# Antibody Fv variants against the arsenic resistance regulator ArsR1

The Fv covered a largely helical surface of ArsR1, a transcriptional regulator from Clostridia, where exposed hydrophobic side chains lay among charged ones. Every structure and outcome here came from comparing computer predictions, and nothing was measured.

Target sequence: MDRLQELFKILADETRLRILLLLYRKELCVCEISNILQVSQPKVSRHLAKLRDLGYVRDERQGQWIFYHLRIDNQLSKEILEKIISHIQEYPAALKDLERLSEMEKNKRLCERKNL

Starting Fv: VH: EVQLLESGGGLVQPGGSLRLSCAASGFTFDGGYQSWVRQAPGKGLEWVSSIGGSGGSTYYADSVKGRFTISRDNSKNTLYLQMNSLRAEDTAVYYCARDTDSGSYFLRTMAVWGQGTTVTVSS VL: QAVLTQPASLSASPGASASLTCTLRSGIKVNGHDIYWYQQKPGSPPQYLLRYFFDLLKQQGSGVPSRFSGSKDASANAGILLISGLQSEDEADYYCMINHFGSIVFGGGTKLTVL

Co-folded model of the target and the binder:
Amino acid sequence: MDRLQELFKILADETRLRILLLLYRKELCVCEISNILQVSQPKVSRHLAKLRDLGYVRDERQGQWIFYHLRIDNQLSKEILEKIISHIQEYPAALKDLERLSEMEKNKRLCERKNL
Amino acid sequence: EVQLLESGGGLVQPGGSLRLSCAASGFTFDGGYQSWVRQAPGKGLEWVSSIGGSGGSTYYADSVKGRFTISRDNSKNTLYLQMNSLRAEDTAVYYCARDTDSGSYFLRTMAVWGQGTTVTVSS
Amino acid sequence: QAVLTQPASLSASPGASASLTCTLRSGIKVNGHDIYWYQQKPGSPPQYLLRYFFDLLKQQGSGVPSRFSGSKDASANAGILLISGLQSEDEADYYCMINHFGSIVFGGGTKLTVL
């Protein structure tokens, strides 16, 4: 029960939920997340640290950048996130975040990655 | 450009074993998934197995679970499939494929494919 | 019950459009999945065409002409690959695919004939 309650506490914070929804689509560095969400880098870093400590994200260094990606081993958590994602068009703020991600990707404004 | 080349196919009797390899050229060190996908003669595509960039996350089709083991050696840029207890229905061309959206295991854009290696299981 | 169902064959004339469907099994909602499309010509490995979640979250494969596009029909629980301005080189097998909780699932494929 503690693990289930923990999941809902994580999802209840707007900034953490928006971070999770972005990372569902793409690994991102702190500056990219901060830009898309329009939230300060220190605040984004604090949320990412919490998510990493609870086992929902991992970080990986690629060149001069540290990228965060989802790592969710719990099947129920995966299903809950998928369900949220399938209704994202009903939530304008989350949709706008994903639009900004798509725009940054098209315009090649993302940090350099080693994935060739 | 990333290029993938499978090897290790051949003729084997039912119950036998083979080890397939997929060598990558180009830069492939990342967190991206790699997969084996097979195609029996005249049939469609069937996913076999996937492995994450660090090798920790593995997934198998029910039809091969317990018989096949996927692994990767990032230092050699090589993906492996150990196939044991082979059956006639495992006869197929085996492709390796690599995701191009590394860092997201929810997105599985398998955009780079090898030419395949043929496995024939027959007495 | 197959997870993804595709018609076995489809024929269309040069210059026309072809609409290829990929229907998800009852209990799996198309709106919750990226639908991936692959083209395969005889003797060749599959080639990634595109993926579609909704209009703001889609990706065209490298070098894939814009006459290939994805969409969904939620009422039919189906992904759709539209090929407009059909050319003879579009004659191929077409597969849809989803990631279903870590398991990759392909449809059975549709053989497109351009007559």

HC and LC mark the binder's heavy and light chains, and residues without a prefix belong to the target. Numbering is sequential along each chain. Each variant was compared with the parent sequence, meaning the best design up to that point.

1. The predicted effect of HC D30Y + HC Y105F was neither stronger nor weaker binding, so the parent sequence stayed. In CDR-H3, HC Y105 had rested against L70 and K78 and hydrogen bonded to the I72 backbone. Phenylalanine, lacking the hydroxyl, only grazed L70. In CDR-H1, HC D30 had leaned on N115, while tyrosine just brushed K114 and N115. Neither original contact seemed essential.

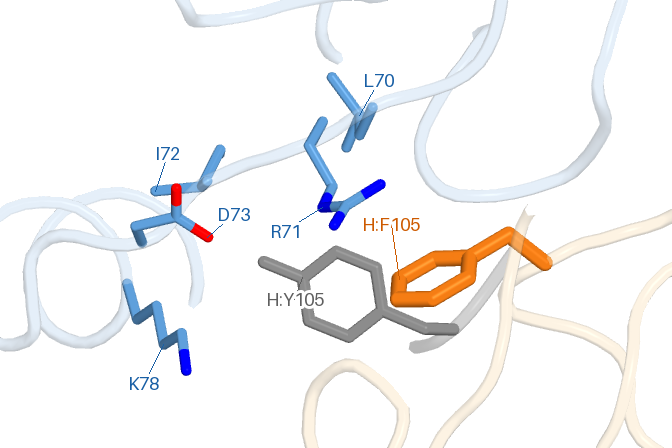
HC Y105F, with the old side chain in gray, the new one in orange and target residues including L70, I72 and K78 in blue. Here and below, any dashes link polar atoms that lie close in one sampled model; the text follows the consensus of the predictions, so the two can differ.

2. HC Y105W + LC D34W was predicted to come out behind the parent sequence. It removed both the tyrosine that bonded to I72 and the CDR-L1 aspartate that formed a salt bridge with R25. The variant could not be placed reliably on the target, so the contacts and separate effects of the bulky tryptophans were unknown.

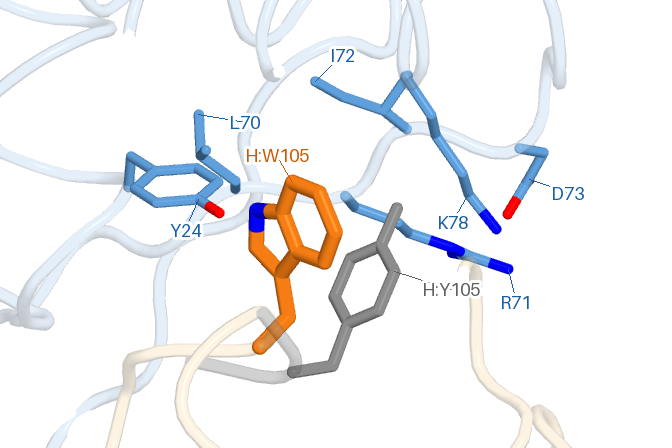
HC Y105W laid onto the earlier design's pose, near L70, I72 and K78.

3. For LC D34L alone, the predicted affinity declined sharply. Leucine is close to aspartate in size but cannot pair with the positive charge of R25. No dependable pose emerged, though the missing salt bridge was the likely cause.

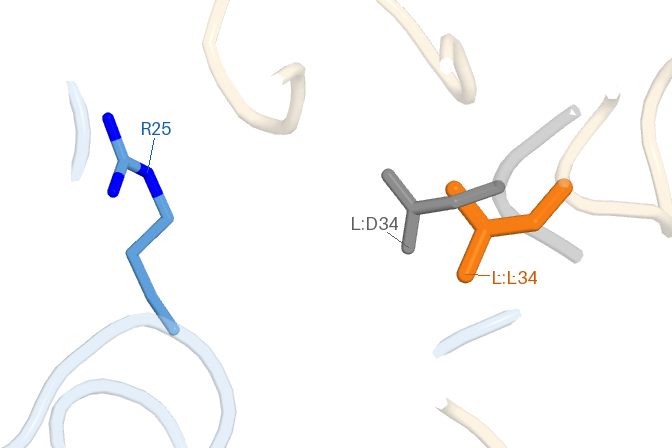
LC D34L beside target R25.

4. With HC D30N + LC G32N, the Fv was expected to bind more loosely. One swap removed a charge beside N115, and the other added a side chain where a CDR-L1 glycine had skimmed E82 and S86. The modelled complex was too uncertain to show which mattered.

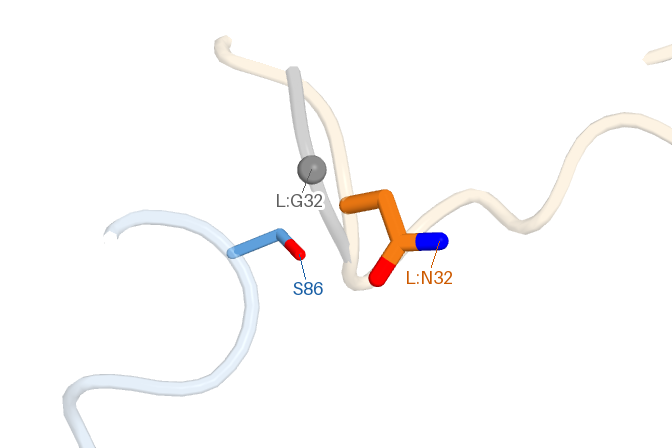
LC G32N beside target S86.

5. The predicted effect of LC D34T was weaker binding, again without a trustworthy pose. Threonine can form hydrogen bonds but is uncharged. Together with the leucine and tryptophan variants, this suggested that R25 needed a negative partner and that polarity alone was insufficient.

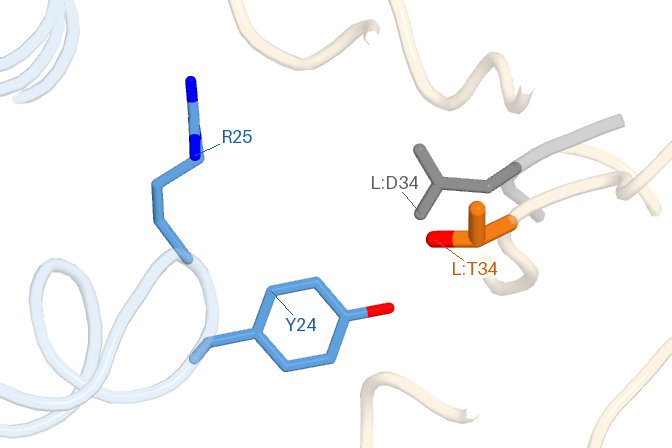
LC D34T with target Y24 and R25.

6. HC S102R was predicted to come out far ahead and became the parent sequence. This CDR-H3 serine had scarcely reached E27. Arginine formed a salt bridge with E32, lay against K26 and F67, and hydrogen bonded to the backbones of E27 and C111, while its own backbone bonded to K26. Its length and charge apparently suited this partly acidic patch. The pose also shifted, letting HC Y33 and the HC G103 backbone hydrogen bond with E27, although HC D101 came near the similarly charged E105.

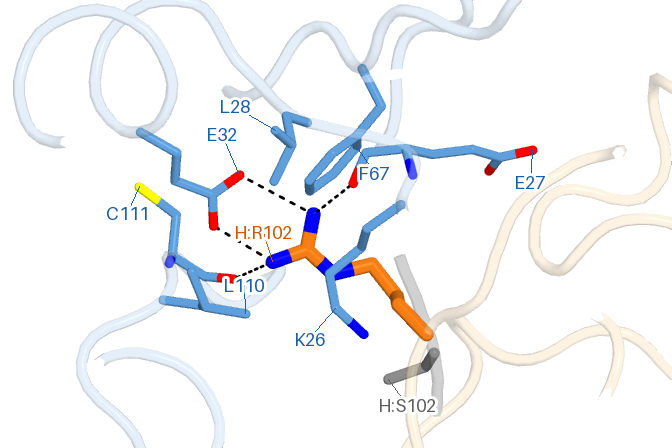
HC S102R, with the old binder laid onto the new pose, among K26, E27, E32, F67 and C111.

7. For HC Y105P + LC F54L, the computed affinity improved, and both swaps were kept. In the shifted pose, HC Y105 had only grazed L70, and proline made similarly light contact with H69 and L70. In CDR-L2, LC F54 had rested on Q89 and L95, whereas leucine retained only Q89. These contacts did not explain the gain. Proline may have stiffened CDR-H3, but neither swap was tried alone.

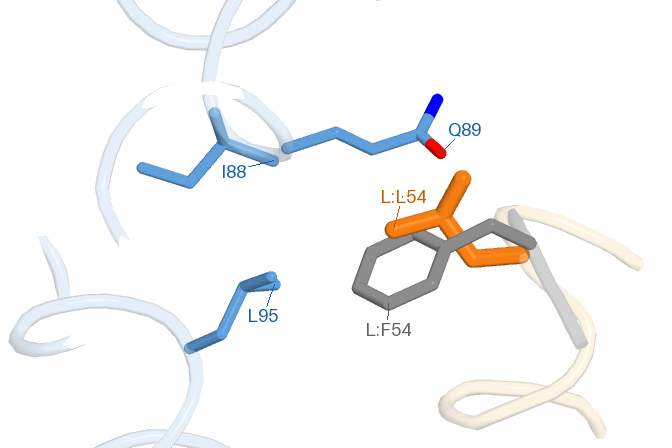
LC F54L near target I88, Q89 and L95.

8. With HC S54H, the Fv was expected to bind as before, and the swap was not kept. The CDR-H2 serine had sat against E60 and hydrogen bonded to it. Histidine lay against Q62 instead, while the HC G56 backbone picked up a bond to E60, plausibly an even trade.

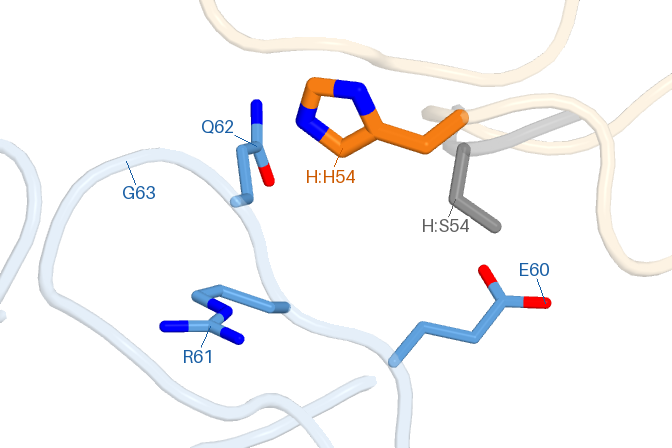
HC S54H near target E60 and Q62.

9. The predicted effect of LC G102E was stronger binding, and it joined the parent sequence. This CDR-L3 glycine had made no consistent contact, but glutamate reached K78 and formed a salt bridge. HC F106 also settled against K78, and HC S57 gained a hydrogen bond to E60. Giving the lysine an opposite charge from an unused position probably drove the gain.

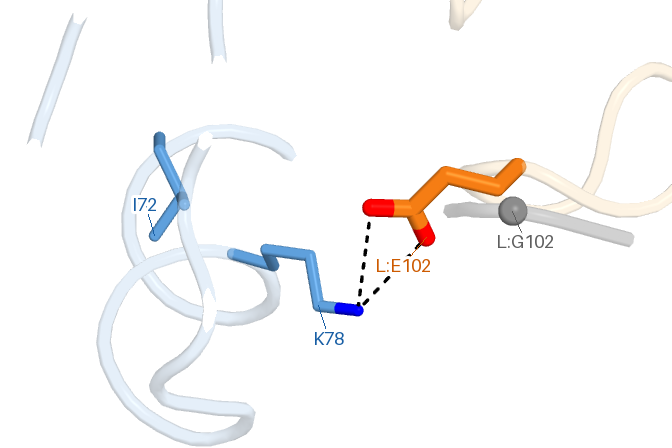
LC G102E with target I72 and K78.

10. HC D30H + HC S104Y was predicted to fall far behind the parent sequence. HC S104 had fitted against R25 and K26 and hydrogen bonded to the Y24 backbone, while tyrosine found no stable contact. Bonds from HC S57 to E60 and H69, and from HC R102 to K26, also disappeared, and LC K29 approached the similarly charged K83. HC D30 was by then disengaged, and histidine merely brushed R113 and L116. A ring too large for the serine's place was the likelier cause, though it was not isolated.

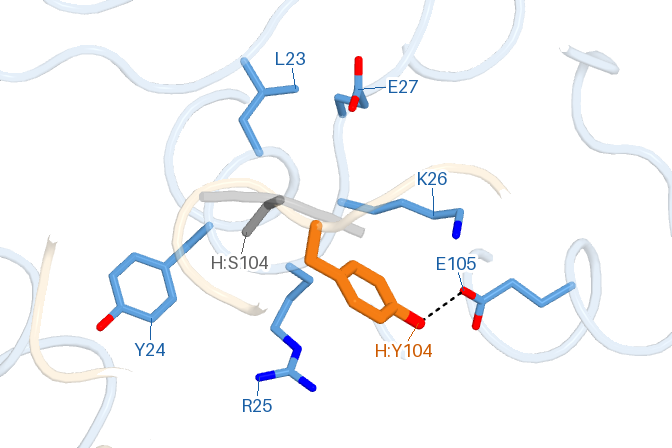
HC S104Y near target Y24, R25 and K26.

11. For HC Y33H, the predicted affinity held steady, and the parent sequence stayed. The CDR-H1 tyrosine had lain against E27 and hydrogen bonded to it, while the shorter histidine hardly reached it. HC R102 lost its E32 salt bridge and rearranged its hydrogen bonds, gaining one to Q62, and HC S104 added a backbone bond with R25. The polar network seemed able to compensate.

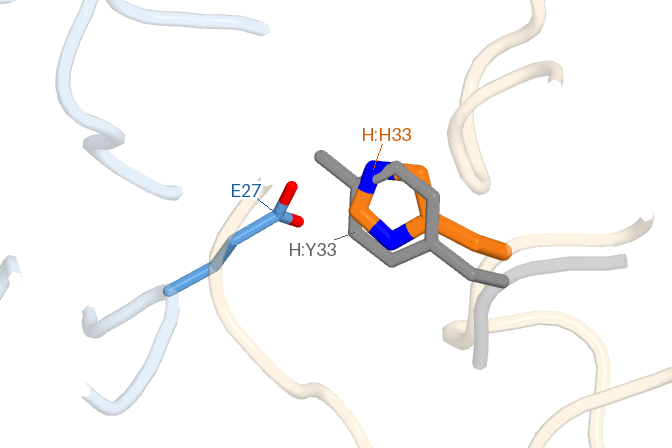
HC Y33H beside target E27.

12. With LC N31R + LC G32L, the Fv was expected to bind much more loosely. LC N31 had rested on S86, and arginine hydrogen bonded to the S86 backbone and to H87. Leucine pressed on E82 and S86, which glycine had only skimmed. However, LC H33 lost its bond to E82, LC L56 left E99 and LC F101 left E79. The combined bulk may have unseated the light chain despite the new local contacts.

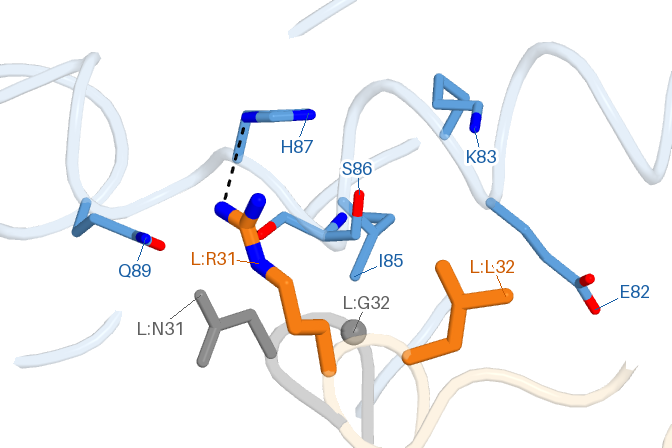
LC N31R + LC G32L near target E82, S86 and H87.

13. LC L57F was predicted to leave binding unchanged and was not carried forward. The CDR-L2 leucine had sat against L98. Phenylalanine spread across L95, L98 and E99, but neighboring LC L56 lost E99, so the larger ring seemed mainly to redistribute the packing.

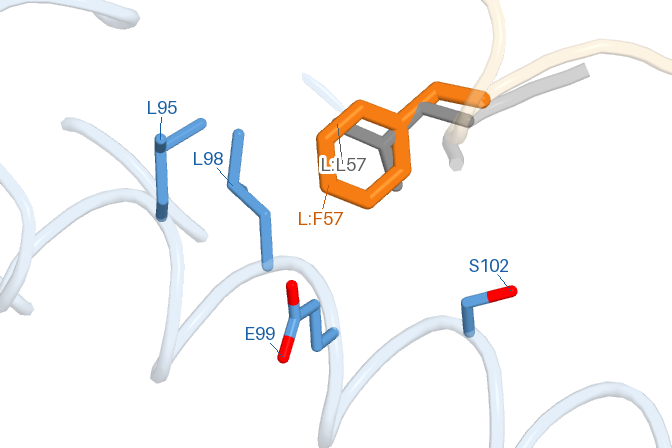
LC L57F with target L95, L98 and E99.

14. LC G32S was predicted to come out level with the parent sequence and was not kept. Where glycine had skimmed E82, I85 and S86, serine sat against E82 and hydrogen bonded to its backbone. Such a bond may only have repaid the cost of displacing water.

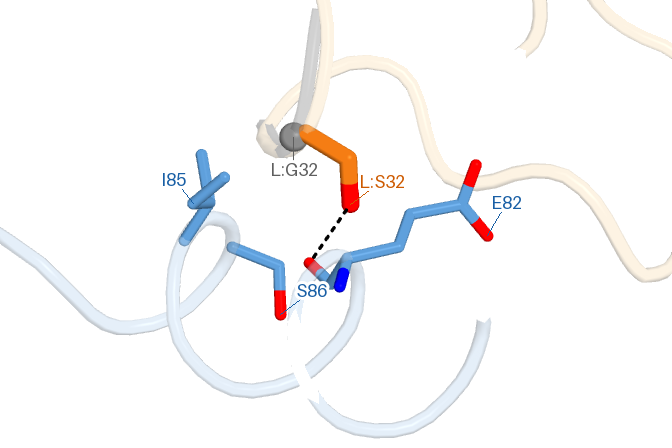
LC G32S near target E82, I85 and S86.

15. For LC G32A, the computed affinity also held steady, so glycine stayed. Alanine's methyl group made closer contact with E82 and S86. As with serine, a small side chain appeared to fit without adding much.

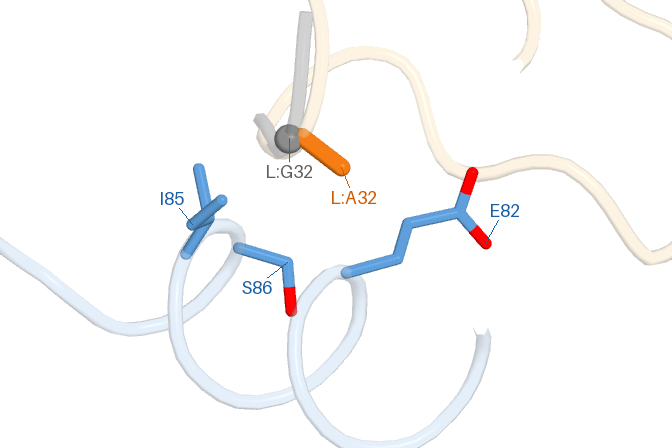
LC G32A near target E82, I85 and S86.

The best design overall was variant 9, which carried HC S102R + HC Y105P + LC F54L + LC G102E. It had a confidently modelled interface and was predicted to bind far better than the starting Fv.

Final Fv: VH: EVQLLESGGGLVQPGGSLRLSCAASGFTFDGGYQSWVRQAPGKGLEWVSSIGGSGGSTYYADSVKGRFTISRDNSKNTLYLQMNSLRAEDTAVYYCARDTDRGSPFLRTMAVWGQGTTVTVSS VL: QAVLTQPASLSASPGASASLTCTLRSGIKVNGHDIYWYQQKPGSPPQYLLRYFLDLLKQQGSGVPSRFSGSKDASANAGILLISGLQSEDEADYYCMINHFESIVFGGGTKLTVL

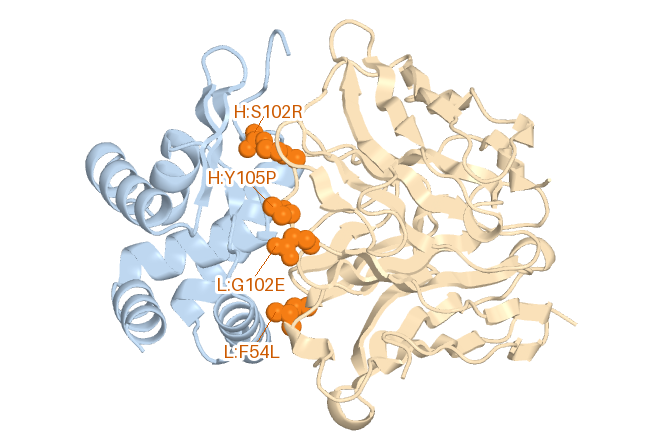
The whole final complex, with the target in pale blue, the binder in pale orange and side chains that differ from the start as orange spheres.

The predictions favored well-placed charges: an aspartate at LC 34 for R25, a glutamate at LC 102 for K78, and an arginine at HC 102 reaching toward E27, E32 and F67. The arginine's benefit probably went beyond its salt bridge, which one variant lost at no net cost. Around these, the best design held a small serine at HC 104 against the Y24 backbone, with hydrophobic residues at HC 106 on Y24 and L70, LC 53 on I85 and I88, and LC 57 on L98. Proline at HC 105 and leucine at LC 54 were supported only as a pair.

The predictions argued against removing the charge at LC 34 and, from paired swaps only, against bulk at HC 104 or at LC 31 and 32. New contacts tended to help when the rest of the interface held, and were neutral or harmful when they displaced existing ones.